A helical minibinder against the thioesterase YigI

The bacterial medium/long-chain acyl-CoA thioesterase YigI presents a surface of β-strands on which aliphatic and aromatic side chains lie among polar and charged ones. A helical binder faces the problem of covering the nonpolar groups while compensating any polar group that it takes out of water. The structures and binding effects described here come from prediction, not from measurement.

Target sequence: MSKEFKAKDPNYLDRVHKIFHQANFINLLEIQIDSVAPGELNSFVEIKDKHLQQNGYVHAGVISTLADHSAGGAAGTLVGEKQVVLTLEFKINLLRTGIGNRLRCEAKVFYHGATVIVVNSDVYAIHRNREKHIARATVTMMAVVGSQYSGG

Starting binder, 80 residues: GSGGSLTESERRLLINNDPEQIRLDKELVKAARKYLKEAEKVASHEPTPEDVRRYLEALAKMRAANAALLAHLYRLAAKR

Computed backbone of the complex, before any changes:
């Protein structure tokens, strides 16, 4: 599915990398890009104490942030240079507890219409070279012109 | 091959040219913009009962429009 998308912006790769890391919260969590292609963004985070909730599992907020931000990046590969992506709503299903050394996320655009973009993000916890599917998010977004969204 | 199945590009074109999917996309955008305006109003000052009513109505409409769009999208994707 993702390999048949075409980016509108020929500089999408550099733009997505730049925008992904403009969010201080993403950098605080140390979330990183693994790979980017039109309609697809793969990301990861090395699990550290700061990511854990009070019982030692990865906090649902970390999992949700990883899924949502990666979906925004995947959608961002398909919008124009002057567009931004606004999340309208997403639903995340927390399938298993997050235990391991690393989380990774696969965000893949499922639908790209005139304005609406729908992305599926799948999060996996990696523990001792084994992966468990711990979460699935469906993210509904709109592509908008940045000046229109700037709060005015 | 022997199969007549659609490529992902062909399936994507069918979805994007489907009149009902186009209509649902436009309806969601409309409902979302209304919701965002009403959400900002209730966040910016103490809301009146009428402010709350308009906000809740707009939220419900935006969520219904999103659900309708997703349901139709999955039906189209499953056909071809």
């Amino acid at each position: 599915m993702s390999k048949e998308f075409k980016a509108k912006d020929p500089n999408y790769l550099d733009r997505v990398h730049k925008i992904f890391h403009q969010a201080n919260f993403i950098n605080l969590l140390e979330i990183q890009i693994d790979s980017v292609a039109p309609g697809e963004l793969n990301s990861f985070v090395e699990i550290k104490d700061k990511h854990l909730q009070q019982n030692g599992y990865v906090h649902a907020g970390v999992i949700s942030t990883l899924a949502d931000h990666s979906a925004g990046g995947a959608a961002g590969t398909l919008v124009g240079e002057k567009q931004v992506v606004l999340t309208l709503e997403f639903k995340i299903n927390l399938l298993r507890t997050g235990i391991g050394n690393r989380l990774r996320c696969e965000a893949k655009v499922f639908y790209h219409g005139a304005t609406v973009i729908v992305v599926n993000s799948d999060v996996y916890a990696i523990h001792r070279n084994r992966e468990k599917h711990i979460a699935r998010a469906t993210v509904t977004m709109m592509a908008v012109v940045g000046s229109q969204y700037s709060g005015g | 091959g022997s199969g007549g199945s659609l490529t992902e590009s062909e399936r994507r074109l069918l979805i994007n040219n489907d009149p009902e999917q186009i209509r649902l996309d436009k309806e969601l955008v409309k409902a979302a913009r209304k919701y965002l305006k009403e959400a900002e109003k209730v966040a910016s000052h103490e809301p009146t009962p009428e402010d709350v009513r308009r906000y809740l109505e707009a939220l419900a409409k935006m969520r219904a429009a999103n659900a309708a769009l997703l349901a139709h999208l999955y039906r189209l994707a499953a056909k071809r």

At the start, the binder's first helix lies by the target's N-terminus and its Tyr111, while the second and third helices cover the strands. Each variant makes a single change to the best design so far.

A32G: a far better binder, by prediction. Ala32, in the binder's second helix, rests against target Leu88, whereas glycine only grazes Leu88 and Met142. With the methyl group gone, binder Leu36 and Met62 reach Leu88, and binder Asp25 settles against target Tyr111, although binder Leu69 eases off target Val116. Glycine usually destabilizes a helix, but here it seems to repay that cost by letting its neighbours approach. The change is kept.

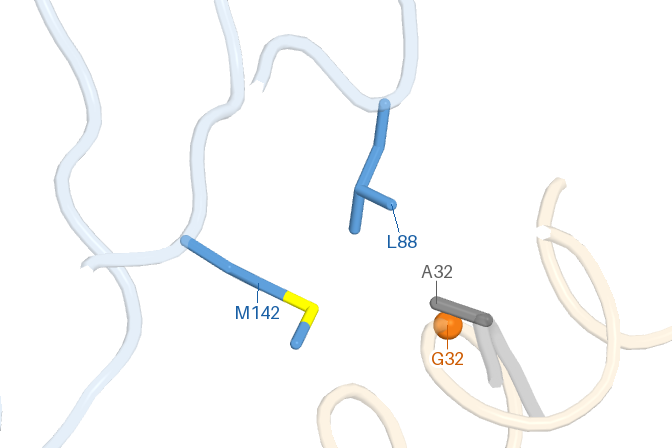
A32G, with the old side chain in gray, the new in orange, and target Leu88 and Met142 in blue. In every panel, a dashed line is a polar contact in that particular model; only those that persist from model to model count as bonds in the text.

Y74V is worth a look, because it sharply impairs predicted binding. In the binder's third helix, Tyr74 lays its ring against target Phe110 and hydrogen-bonds to Thr138. Valine has neither the reach nor the hydroxyl, a plausible cause, though the variant yields no reliable bound structure to examine.

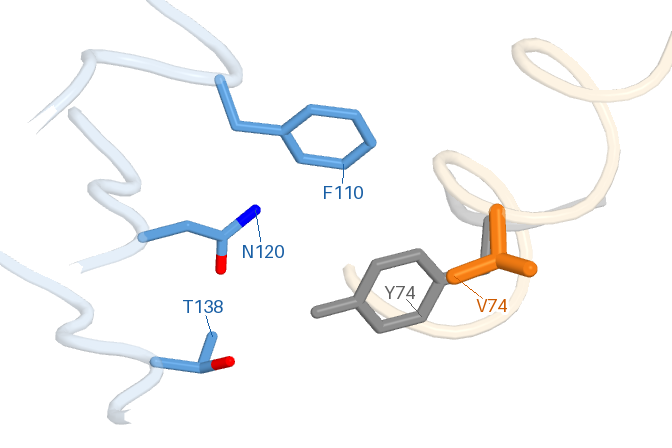
Y74V beside target Phe110, Asn120 and Thr138.

Were the binder to take on L73V, the expected result would be a large loss of binding. Valine at this third-helix position still meets target Phe110 and Tyr111, as leucine does. However, binder Tyr74 loses its hydrogen bond to target Thr138, and binder Ala77 leaves Phe110, suggesting that the β-branched side chain disturbs the seating of the helix.

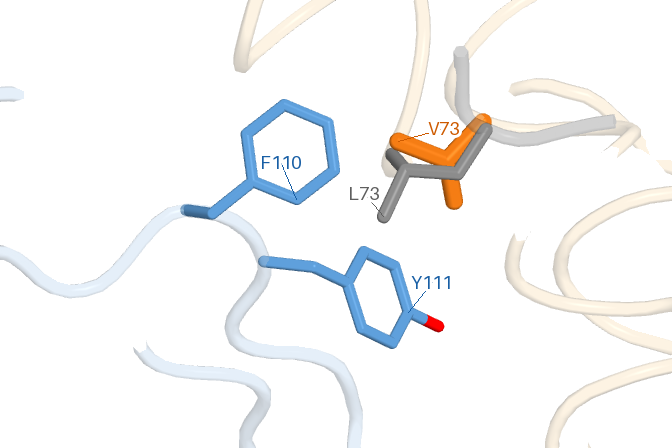
L73V beside target Phe110 and Tyr111.

After R33Y, the binder is predicted to hold the target more tightly than the best design so far does. Arg33, in the second helix, touches only target Met142, while tyrosine also reaches Val144 and Tyr149. A broad, uncharged ring probably suits this nonpolar patch better than a flexible, charged chain. Tyr33 is carried forward with Gly32.

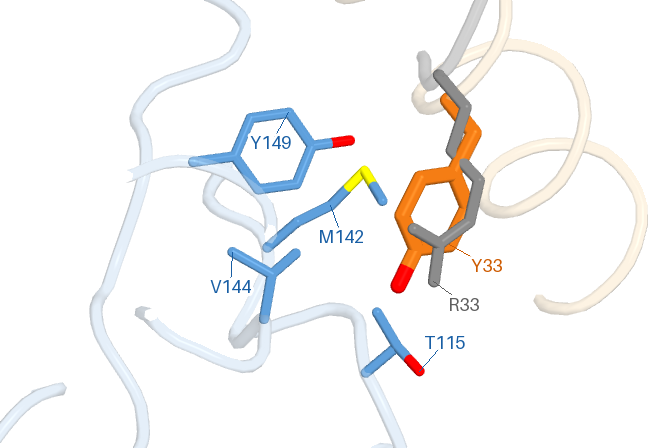
R33Y among target Thr115, Met142, Val144 and Tyr149.

G32A: a far worse binder in the model. The restored methyl presses on target Leu88 and Met142, which glycine only brushes, and binder Tyr33 loses target Val144. Added contact at this position appears to act as a wedge between the two surfaces, and glycine stays.

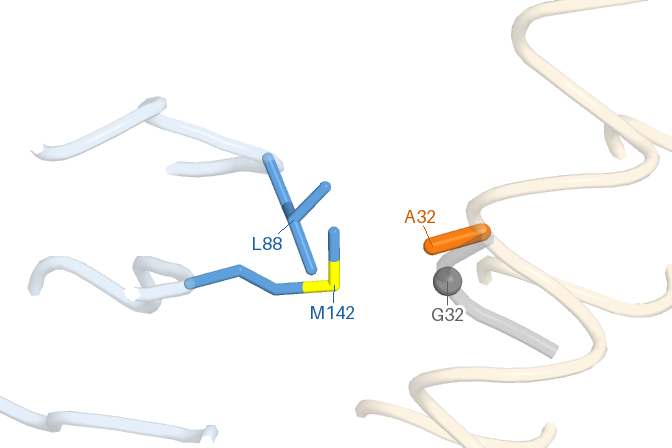
G32A beside target Leu88 and Met142.

Y74F deserves attention, because it greatly weakens computed binding. Phenylalanine preserves the ring contact with target Phe110 but cannot make the hydrogen bond to Thr138. Since the two side chains differ only by a hydroxyl, that group is likely to be a major part of what binder Tyr74 contributes.

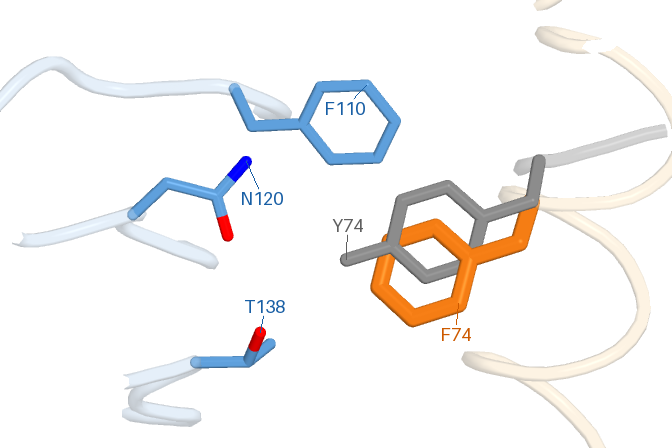
Y74F with target Phe110, Asn120 and Thr138.

Were the binder to adopt Y33V, the predicted result would be a loss of binding. Tyrosine spans target Met142, Val144 and Tyr149, but valine scarcely reaches Met142 and Tyr149 and misses Val144. Being nonpolar is apparently not enough if the side chain cannot cross the gap.

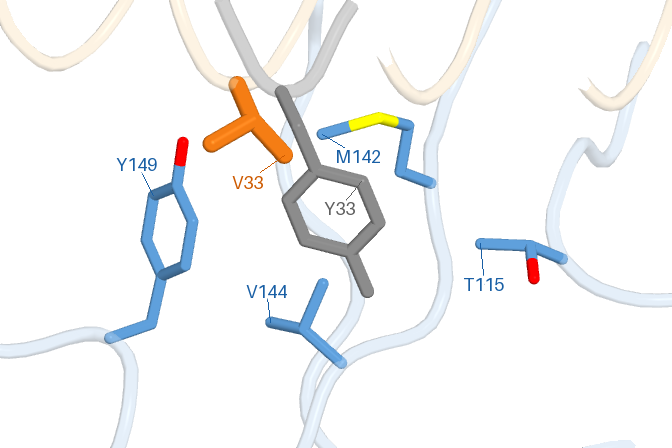
Y33V with target Thr115, Met142, Val144 and Tyr149.

After L28I, the modelled binder grips more loosely than the best design so far. Both isomers lie against target Leu88 and Val116 from the second helix, and the other differences fall near the target's N-terminus. The contacts do not clearly explain the loss, though isoleucine's branching next to the backbone may fit the helix less well.

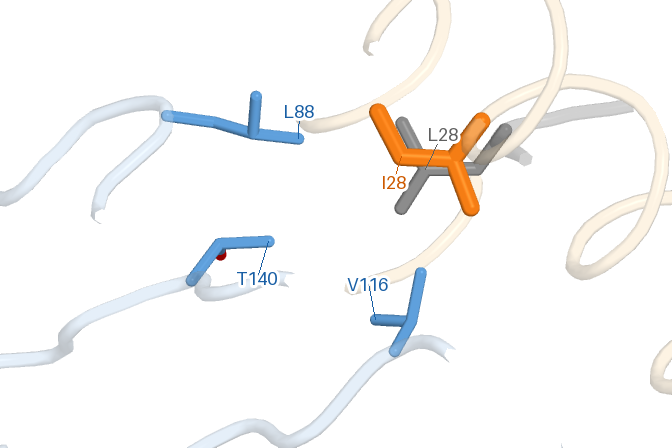
L28I among target Leu88, Val116 and Thr140.

V29Y: a worse binder, as computed. Tyrosine keeps valine's contact with target Thr115 and adds Met142, but its second-helix neighbour Tyr33 loses target Val144. Binder Glu8 also comes close to the like charge of target Glu4. Two large rings a helical turn apart may be competing for one patch.

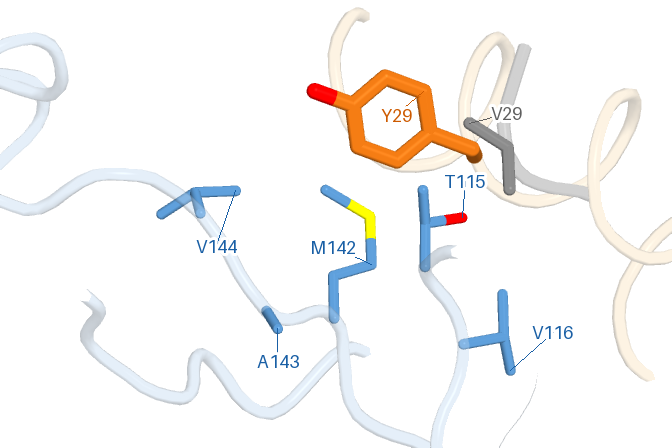
V29Y near target Thr115, Val116, Met142 and Val144.

D25F is of interest because it severely impairs predicted binding. Asp25, in the binder's second helix, lies against target Tyr111 and hydrogen-bonds to it. Phenylalanine removes the acceptor and adds bulk. Either could be responsible, and the variant cannot be placed on the target with enough certainty to tell.

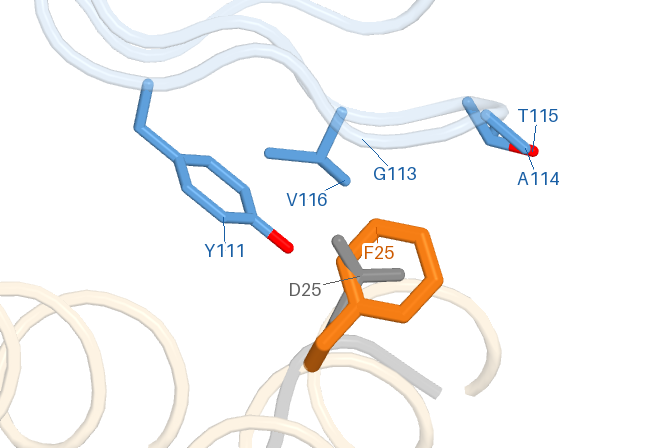
D25F near target Tyr111 and the segment from Gly113 to Val116.

Were R63N introduced, a large loss of binding would be expected. Arg63, in the binder's third helix, forms a salt bridge with target Glu89. Asparagine is short and neutral, so loss of the ion pair is the natural inference, although no dependable complex emerges for this variant.

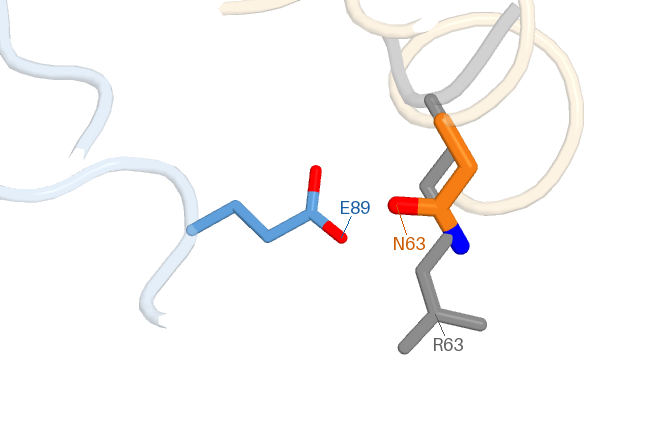
R63N opposite target Glu89.

After V29A, the binder is predicted to hold on about as tightly as the best design so far. Alanine still touches target Thr115, and binder Asp25 gains hydrogen bonds to the target backbone from Ala114 to Val116, without evident net benefit. Valine's extra carbons seem dispensable, but the change is not adopted.

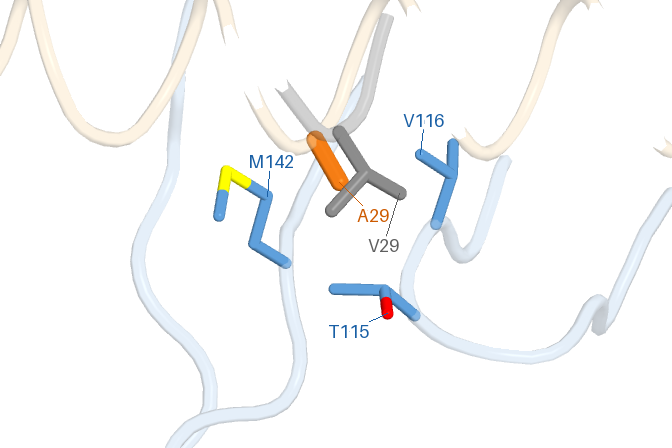
V29A with target Thr115, Val116 and Met142.

D25L: a much weaker binder, according to the prediction. Leucine stays against target Tyr111 and adds contact with Val116, but forfeits aspartate's hydrogen bond to the tyrosine. Taken with the phenylalanine variant, this suggests that nonpolar surface cannot replace the polar interaction at binder position 25.

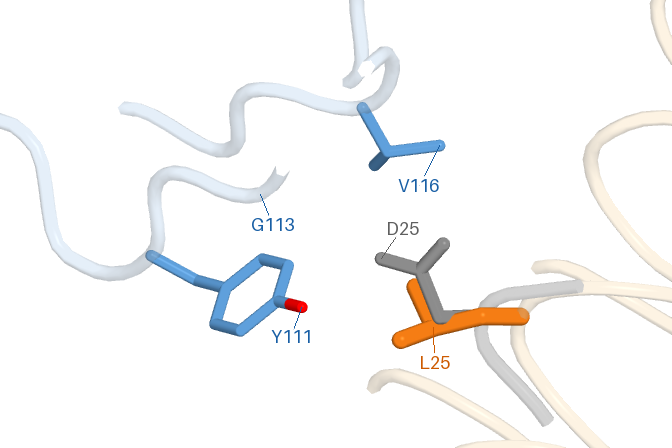
D25L with target Tyr111, Gly113 and Val116.

L73A merits a look, because it reduces modelled binding. Alanine keeps target Phe110 but no longer reaches Tyr111, and binder Ala77 also parts from Phe110. The penalty is milder than that of valine in the earlier design, so shape probably matters here as well as size.

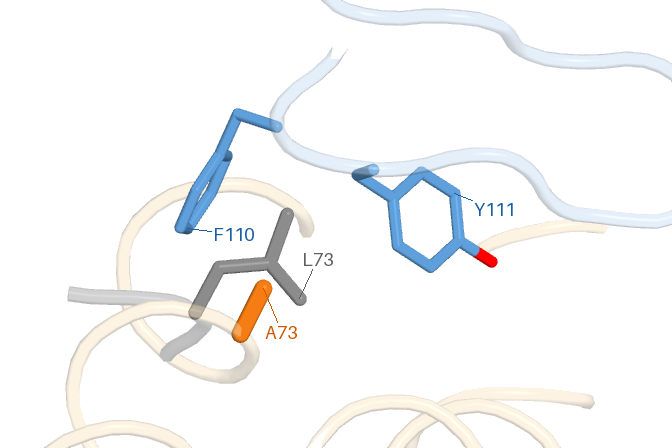
L73A with target Phe110 and Tyr111.

Were the binder to carry G32V, predicted binding would fall steeply. Glycine sits just within reach of target Leu88 and Met142, and with valine there is no trustworthy bound arrangement. Crowding is the likely reason, given that even alanine is disfavored here.

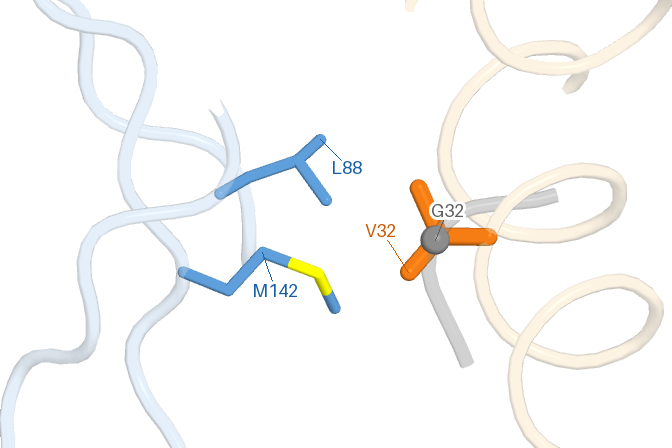
G32V opposite target Leu88 and Met142.

After L69F, the binder is computed to hold the target more tightly than the best design so far does. Leu69, in the third helix, only skims target Tyr111 and Val116, whereas phenylalanine nestles against both and against Val118. Binder Leu73 also gains target Val118, and binder Tyr74 closes on target Thr138. The ring appears to fill space that leucine leaves empty, and Phe69 joins Gly32 and Tyr33.

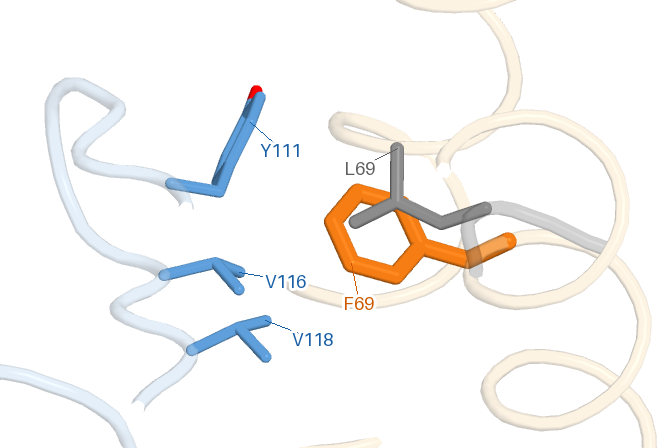
L69F among target Tyr111, Val116 and Val118.

E8D: no appreciable change in predicted binding. Glu8, in the binder's first helix, has no persistent contact with the target, and aspartate only brushes target Glu4. Shortening a peripheral side chain while keeping its charge presumably alters little, and glutamate is retained.

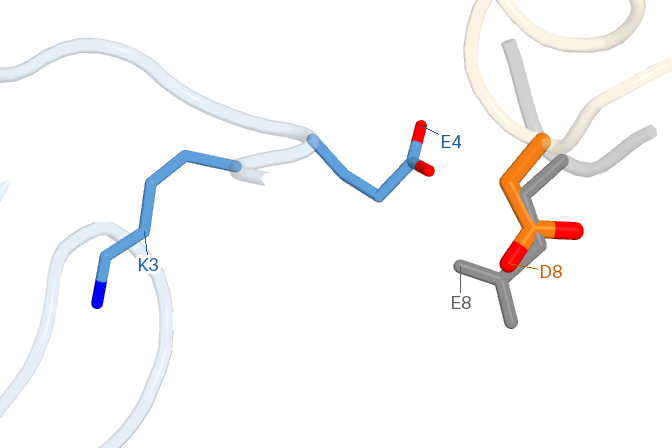
E8D near target Lys3 and Glu4.

F69W is worth examining, because it strongly impairs predicted binding. Phenylalanine fits against target Tyr111, Val116 and Val118, but the tryptophan variant has no well-defined position on the target. The space that accepts a benzene ring may be too small, or differently shaped, for an indole.

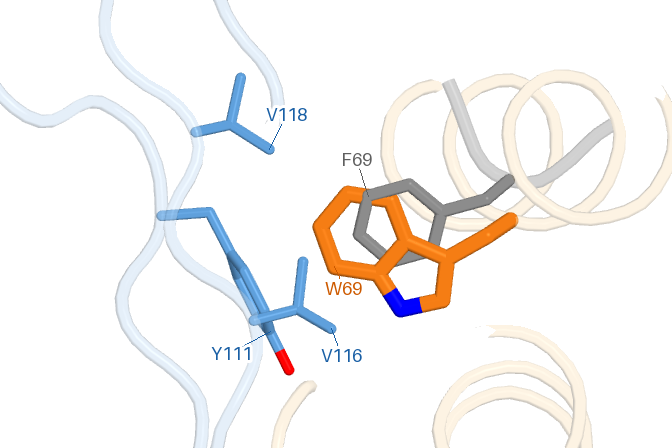
F69W with target Tyr111, Val116 and Val118.

The best design overall combines A32G, R33Y and L69F, and is predicted to bind far better than the starting binder.

Final sequence: GSGGSLTESERRLLINNDPEQIRLDKELVKAGYKYLKEAEKVASHEPTPEDVRRYLEALAKMRAANAAFLAHLYRLAAKR

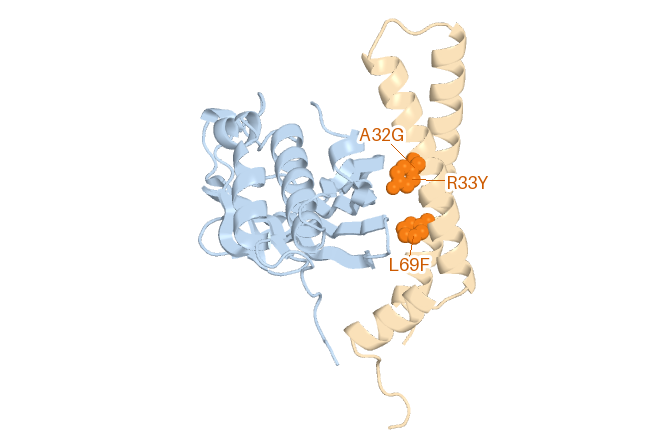
The final complex, with the target in pale blue, the binder in pale orange and the side chains that differ from the start as orange spheres.

The predictions favor a binder whose second and third helices lie close against the strands of YigI, with each side chain sized to the gap beneath it. Binder position 32, over target Leu88, does best as glycine. Aromatic rings suit the roomier places: tyrosine at binder position 33 for target Met142, Val144 and Tyr149, and phenylalanine at 69 for target Tyr111, Val116 and Val118. Leucine is preferred at binder positions 28 and 73, while 29 accepts valine or alanine and 8 accepts either acidic residue.

They also favor polar partners within this nonpolar contact: binder Asp25 for target Tyr111, binder Arg63 for target Glu89, and the hydroxyl of binder Tyr74 for target Thr138 and Asn120. Binder Asn66 hydrogen-bonds to target Glu89 and Thr140, though no variant tests it. The changes to avoid, on these predictions, are removing those tested polar groups, adding a side chain at 32, shortening 33 or 73, placing β-branched residues at 28 or 73, and enlarging 29 to tyrosine or 69 to tryptophan.